Fitting a nanobody to a MIP18 family-like protein

A surface that mixes oily side chains with charged ones poses a chemical problem: a binder has to cover the first kind without stripping water from the second and leaving them unpartnered. That was the problem here, at a site of loops and helices on a MIP18 family-like domain-containing protein from Alphaproteobacteria.

Our target was this sequence: MSDISGKYHSLDPAILECLSDVMDPELGLSVVDLGLVYQALRTPDAVEVALTLTTRACPLGGMIVEEARERLSHRFQDASRIDVRLVWEPVWKPDFITTGGQDLLGRLRRKTF

The binder, a nanobody, started as: QVQLQESGGGLVQAGGSLRLSCAASGYTDSINAVGWYRQAPGKEREFVAAIAVEGYITYADSVKGRFTISRDNAKNTVYLQMNSLKPEDTAVYYCAAPLLGSDPMNRYWGQGTQVTVSS

Every structure and every effect of an edit was inferred from computer predictions, and none was measured. Numbering ran sequentially along each chain, following no antibody scheme. Edited residues were always the binder's, mostly in its recognition loops, CDR1 to CDR3, and I'll call the best design at each point the parent sequence.

We began with p.Pro98Tyr/p.Met105Tyr, which put two aromatic rings into CDR3. The starting binder could not be placed reliably on the target, so the old residues had no assignable contacts. The pair was likely a setback. The placement remained uncertain, leaving no structural explanation.

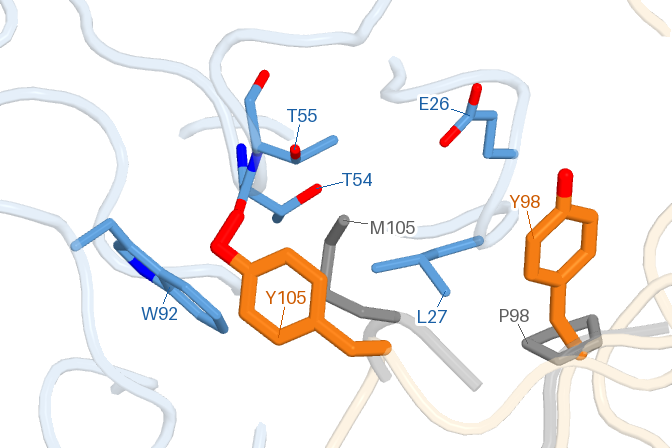
Here are p.Pro98Tyr/p.Met105Tyr, with old side chains gray, new ones orange, and target residues, including Glu26, Leu27 and Trp92, blue. The close-ups each come from a single predicted structure, whose polar contacts are dashed; the text counts only contacts that most of the models share.

The next candidate, p.Ser30Trp/p.Ala33Leu, enlarged two small CDR1 residues whose partners were likewise unknown. With these edits, predicted affinity fell. Both added hydrophobic bulk, but no dependable binding arrangement emerged to show where it went.

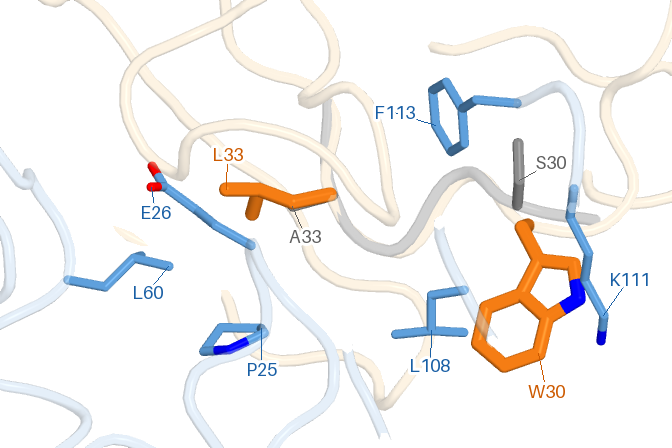
The edits p.Ser30Trp/p.Ala33Leu appear with target Glu26, Leu108 and Phe113, the old binder overlaid on the new pose.

Then p.Asn32Met/p.Ala33Trp/p.Met105Arg made CDR1 greasier and gave CDR3 another positive charge, again at positions without known contacts. Relative to the parent sequence, this weakened the modelled association. The geometry was too uncertain to say why.

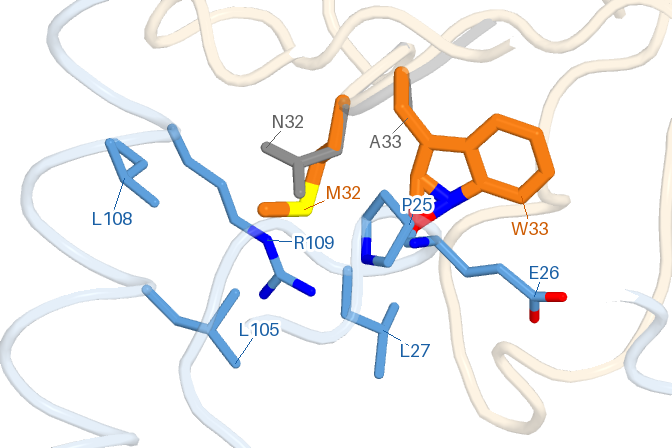
This overlay shows p.Asn32Met/p.Ala33Trp with target Glu26, Leu27 and Leu105.

In CDR2, p.Thr58Gln exchanged a short, branched polar residue, its partners unresolved, for a longer amide. For this variant, expected affinity dropped. No trustworthy pose accounted for that, and the start remained the parent sequence.

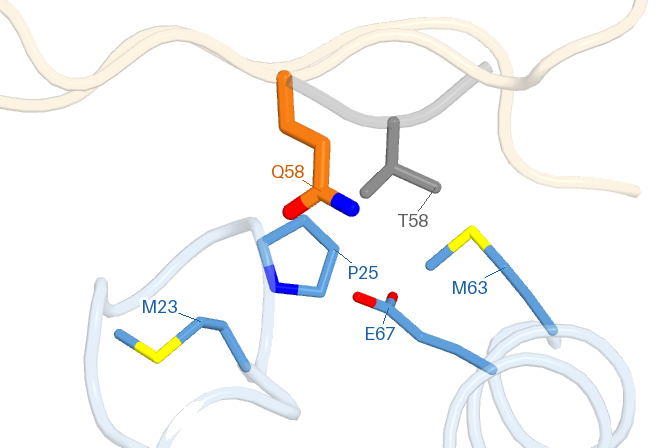
Here is p.Thr58Gln with target Met23, Pro25 and Met63.

The candidate p.Glu54Thr/p.Pro104Gly removed a negative charge from CDR2 and a rigid ring from CDR3, neither with established contacts. It was likely an improvement, and both edits were carried forward. The binder now had a credible pose, with Thr54 against the target's Leu108 and Gly104 grazing its Trp92 and Pro94. Threonine may have suited a leucine neighbour better, or glycine may have freed the loop, but their contributions could not be separated.

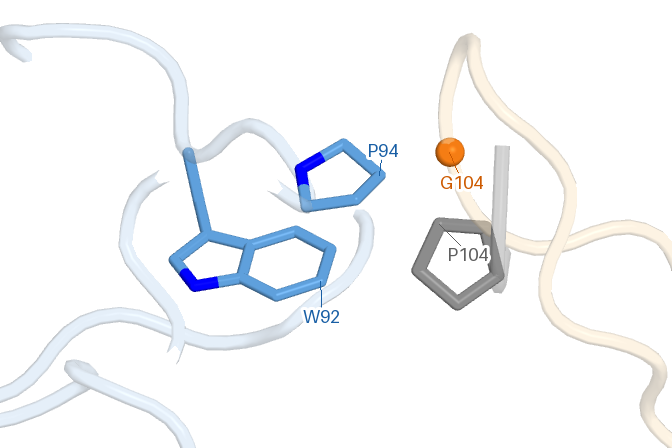
This overlay shows p.Pro104Gly with target Trp92 and Pro94.

Next came p.Asp29Asn/p.Asn32Val/p.Leu100Ile. In CDR1, Asp29 had brushed the target's Arg109 and Asn32 had rested on its Leu27, while Leu100 in CDR3 lay against target Trp92 and Pro94. With these edits, predicted affinity rose, and all three were kept. Asn29 lightly touched target Arg109 and Lys111, Val32 skimmed Leu27 and Leu105, and Ile100 met Pro94 and Leu105. The binder's Thr58 also gained a hydrogen bond to the backbone of target Pro25. Replacing an amide with valine beside leucines was one plausible contributor.

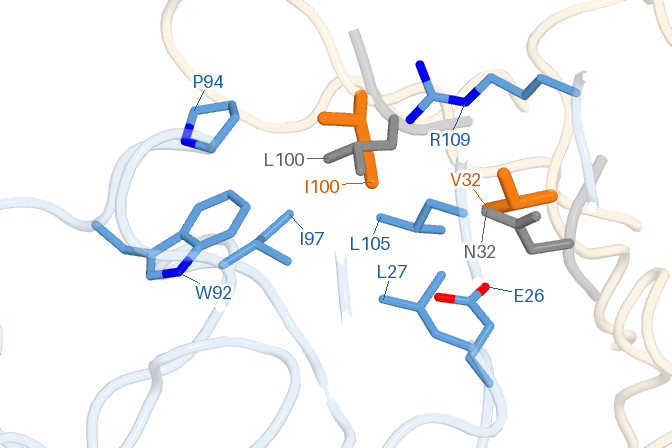
Here are p.Asn32Val/p.Leu100Ile with target Leu27, Pro94 and Leu105.

The edit p.Ile100Leu restored leucine where isoleucine had contacted the target's Pro94 and Leu105. Relative to the parent sequence, it strengthened the computed association and was retained. Leu100 kept the Pro94 contact, while the binder's Val32 and Ala52 settled onto target Leu27, and its Met105 onto Trp92. Moving the branch point away from the backbone perhaps let the loops seat more closely. The preceding gain therefore probably came from binder position 29, position 32 or both.

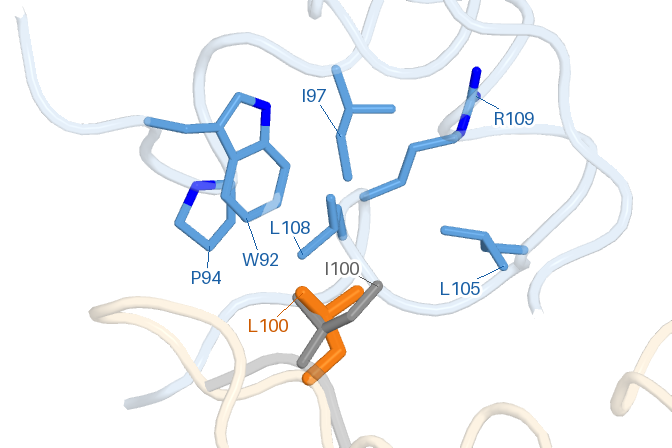
The edit p.Ile100Leu appears with target Trp92, Pro94 and Leu105.

Back in CDR1, p.Asn29Ile made a hydrophobic residue of one that had no persistent target contact. For this variant, predicted affinity fell. Ile29 found no partner either, and the binder shifted. Its Ala33 gained a backbone hydrogen bond with target Glu26, and its Phe47 and Ala50 found new packing, but framework Tyr37 lost its hydrogen bond to Glu26 and Val32 left target Leu27. The effect seemed indirect, perhaps through loop shape.

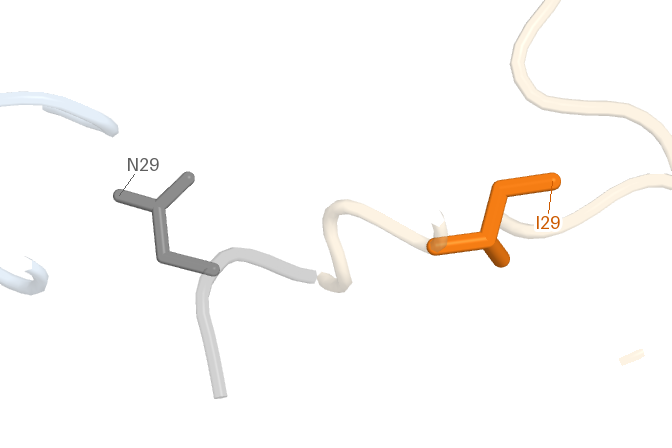
This overlay shows p.Asn29Ile, with no target residue near enough to draw.

The candidate p.Val53Glu/p.Thr54Phe altered CDR2, where Val53 had no lasting contact and Thr54 only grazed target Leu27. It was likely a wash, and the parent sequence stood. Glu53 remained unengaged, Phe54 leaned on target Leu108, and the binder's Leu100 reached target Trp92. The extra packing apparently added little, or the new charge offset it.

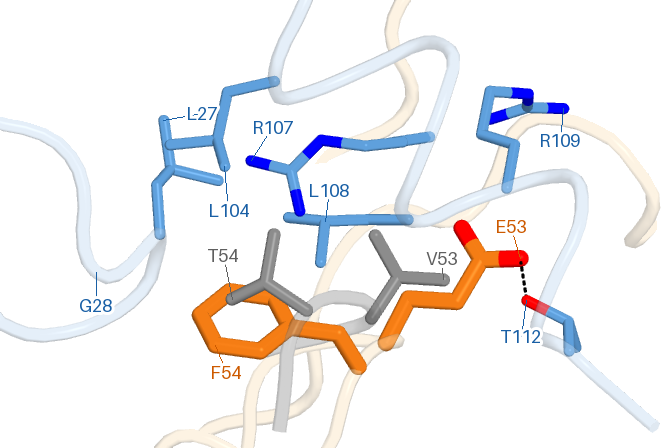
Here are p.Val53Glu/p.Thr54Phe with target Leu27 and Leu108.

In CDR3, p.Leu100Trp enlarged the residue resting on the target's Pro94. With this edit, modelled affinity declined. Tryptophan reached target Trp92, Ile97 and Leu105 but gave up Pro94. Since isoleucine had kept that proline contact and also trailed leucine, side-chain shape probably mattered more than any single contact.

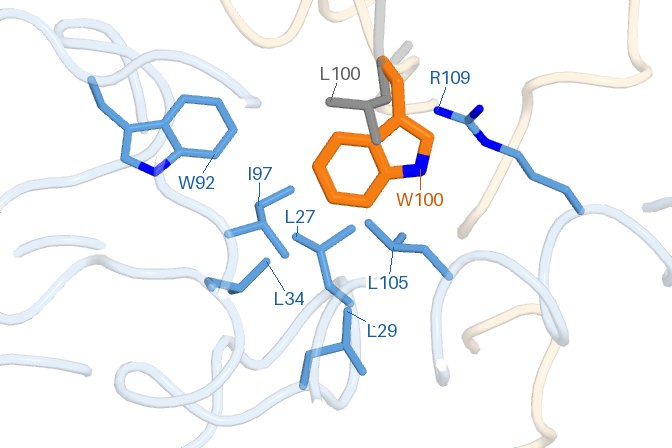
The edit p.Leu100Trp appears with target Trp92, Ile97 and Leu105.

Then p.Ile31Thr/p.Ala52Ser/p.Tyr56Arg made three positions more polar. Ile31 in CDR1 had no regular partner; in CDR2, Ala52 sat on target Leu27, and Tyr56 covered Met23 and Gly28. Relative to the parent sequence, the edits greatly weakened the predicted association. In a different pose, Thr31 brushed target Leu108, Ser52 met Gly28, and Arg56 lay against Asp21 and Met23, close to the target's Arg71. Charge repulsion and lost hydrophobic cover could both have contributed.

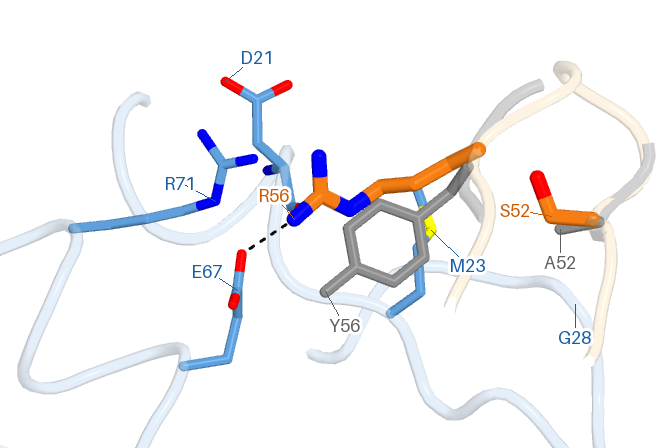
This overlay shows p.Ala52Ser/p.Tyr56Arg with target Met23, Gly28 and Arg71.

The CDR1 edit p.Ala33Gly deleted a methyl group from a residue that pressed on the target's Glu26. For this variant, expected affinity rose, making it the parent sequence. Gly33 scarcely touched the glutamate. The binder's Ala50 gained contact with target Pro25, and its framework Asn73 with Phe113, although Thr58 lost its hydrogen bond to Pro25. Extra room around Glu26 may have allowed a better overall fit.

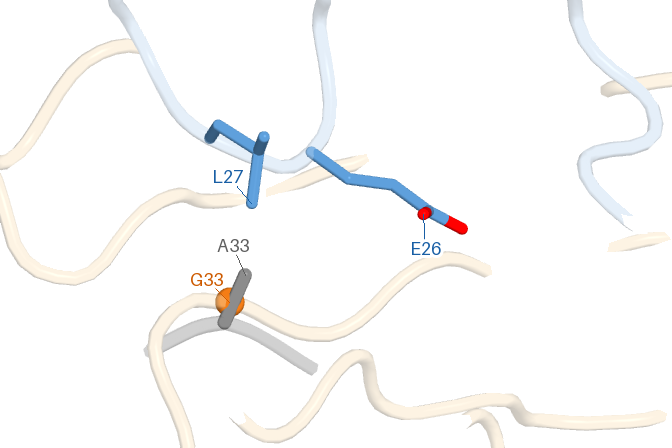
Here is p.Ala33Gly with target Glu26 and Leu27.

Next, p.Thr54Glu/p.Arg107Tyr changed Thr54, which lay on target Leu108, and CDR3's Arg107, which formed a salt bridge with target Glu26 and rested on Pro59. The pair was likely a setback. Glu54 kept Leu108 and paired with target Lys111, while Tyr107 hydrogen-bonded to Glu26 and contacted target Thr55, Cys58 and Pro59. The binder's Leu100 and Met105 lost target Ile97 and Trp92, respectively. The new salt bridge perhaps failed to replace the old, though neither edit was tested alone.

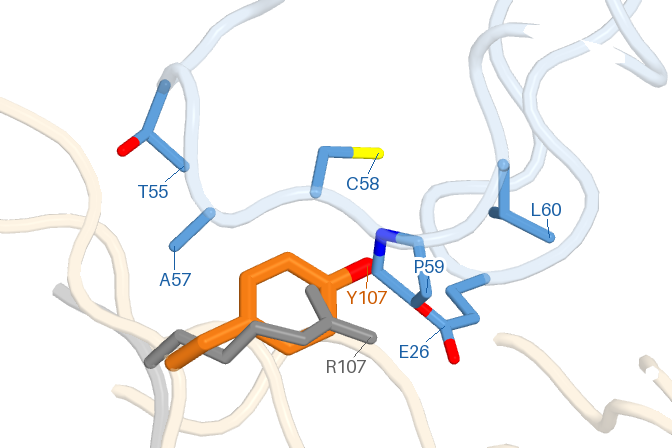
The edit p.Arg107Tyr appears with target Glu26, Thr55 and Pro59.

The candidate p.Ala52His/p.Met105Trp enlarged two residues touching the target's Leu27, with Met105 also reaching the target's Thr54 and Trp92. With these edits, predicted affinity fell sharply. Both new rings kept those partners, His52 adding a hydrogen bond to the Leu27 backbone and Trp105 reaching target Leu34. But the binder shifted, gaining contacts with target Glu26 and Arg109 while its Ala50, Thr54 and Tyr56 lost Glu26, Leu108 and Gly28, respectively. The bulk probably levered CDR2 out of place.

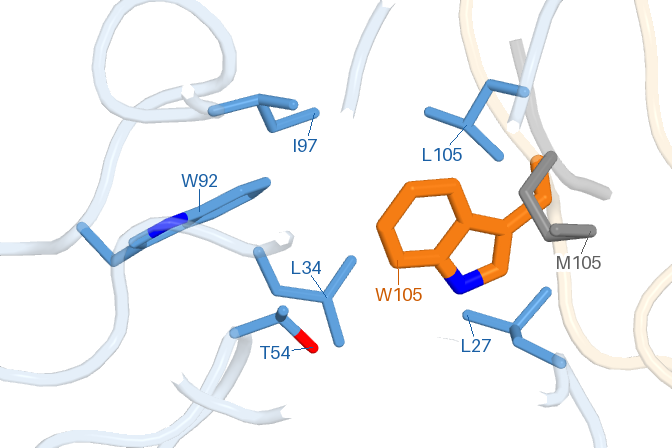
This overlay shows p.Met105Trp with target Leu27, Leu34 and Trp92.

In CDR1, p.Val32Leu/p.Gly35Tyr replaced a valine lying on target Leu27 and a glycine just touching Glu26. Relative to the parent sequence, this severely weakened the computed association. Leu32 retained Leu27, and Tyr35 hydrogen-bonded to Glu26, but the binder's Tyr37 lost its hold on that glutamate and on target Leu60. The new tyrosine may simply have displaced a better-placed one.

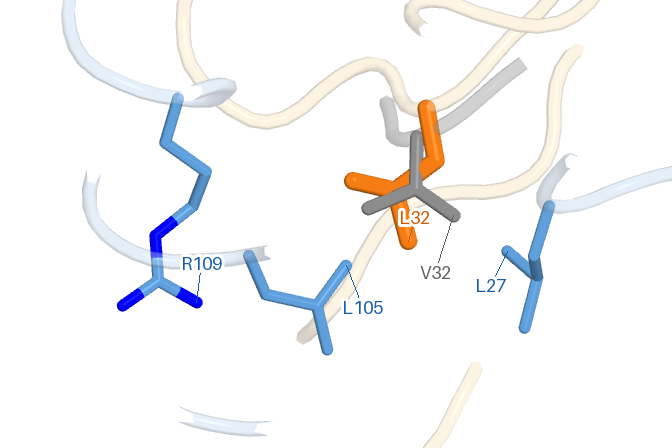
Here is p.Val32Leu with target Leu27, Leu105 and Arg109.

The candidate p.Ser30Gly/p.Tyr56His/p.Ala96Phe involved all three loops. Ser30 had skimmed target Arg109, Tyr56 had covered Met23 and Gly28, and Ala96 had grazed Glu26. For this variant, predicted affinity dropped steeply. Gly30 and His56 kept the same partners, while Phe96 pressed on Glu26. The binder's Tyr37 lost packing against target Glu26 and Leu60, and its Ala50 against Pro25. Crowding around the glutamate was a reasonable suspect, though no edit was isolated.

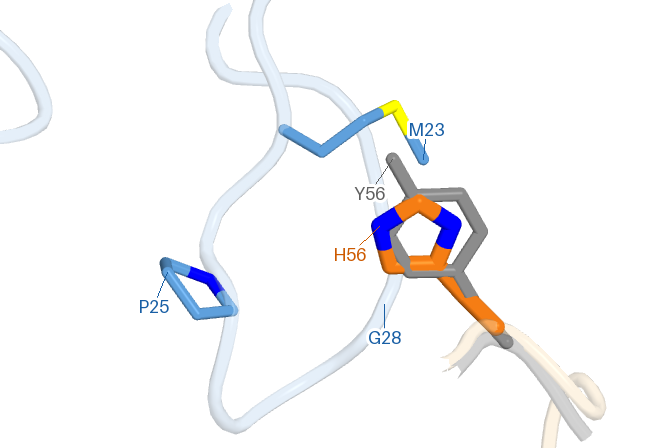
The edit p.Tyr56His appears with target Met23, Pro25 and Gly28.

The best design overall carried p.Asp29Asn/p.Asn32Val/p.Ala33Gly/p.Glu54Thr/p.Pro104Gly. It ranked far above the start and had a confidently predicted interface.

Its sequence was: QVQLQESGGGLVQAGGSLRLSCAASGYTNSIVGVGWYRQAPGKEREFVAAIAVTGYITYADSVKGRFTISRDNAKNTVYLQMNSLKPEDTAVYYCAAPLLGSDGMNRYWGQGTQVTVSS

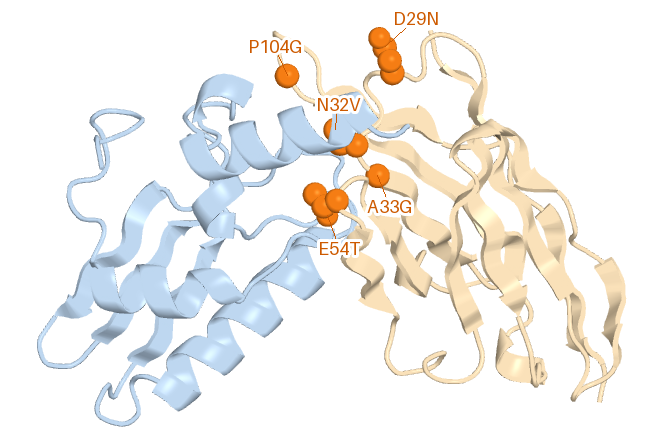
The whole final complex has the target pale blue, the binder pale orange, and side chains differing from the start as orange spheres.

So what did this target want? Around its Glu26, the predictions favored polar partners with room to reach it: the binder's Arg107 for a salt bridge, Tyr37 for a hydrogen bond, and small residues at 33, 35 and 96. Around target Leu27, they favored modest nonpolar side chains, namely the binder's Val32, Ala52, Pro98 and Met105.

Farther out, they favored leucine at binder position 100, against target Pro94 and Ile97, over isoleucine or tryptophan. The best model also used aromatic cover, with binder Tyr56 on target Met23 and Gly28, Phe47 on Pro25, Leu60 and Met63, and Trp109 on Pro59. Beside target Leu108, the better candidates had an uncharged residue at binder position 54.

The predictions disfavored isoleucine at binder position 29, and combinations that crowded target Glu26 or Leu27 with large rings or brought positive charge near target Arg71. Above all, they favored preserving the overall fit over adding contacts at its expense.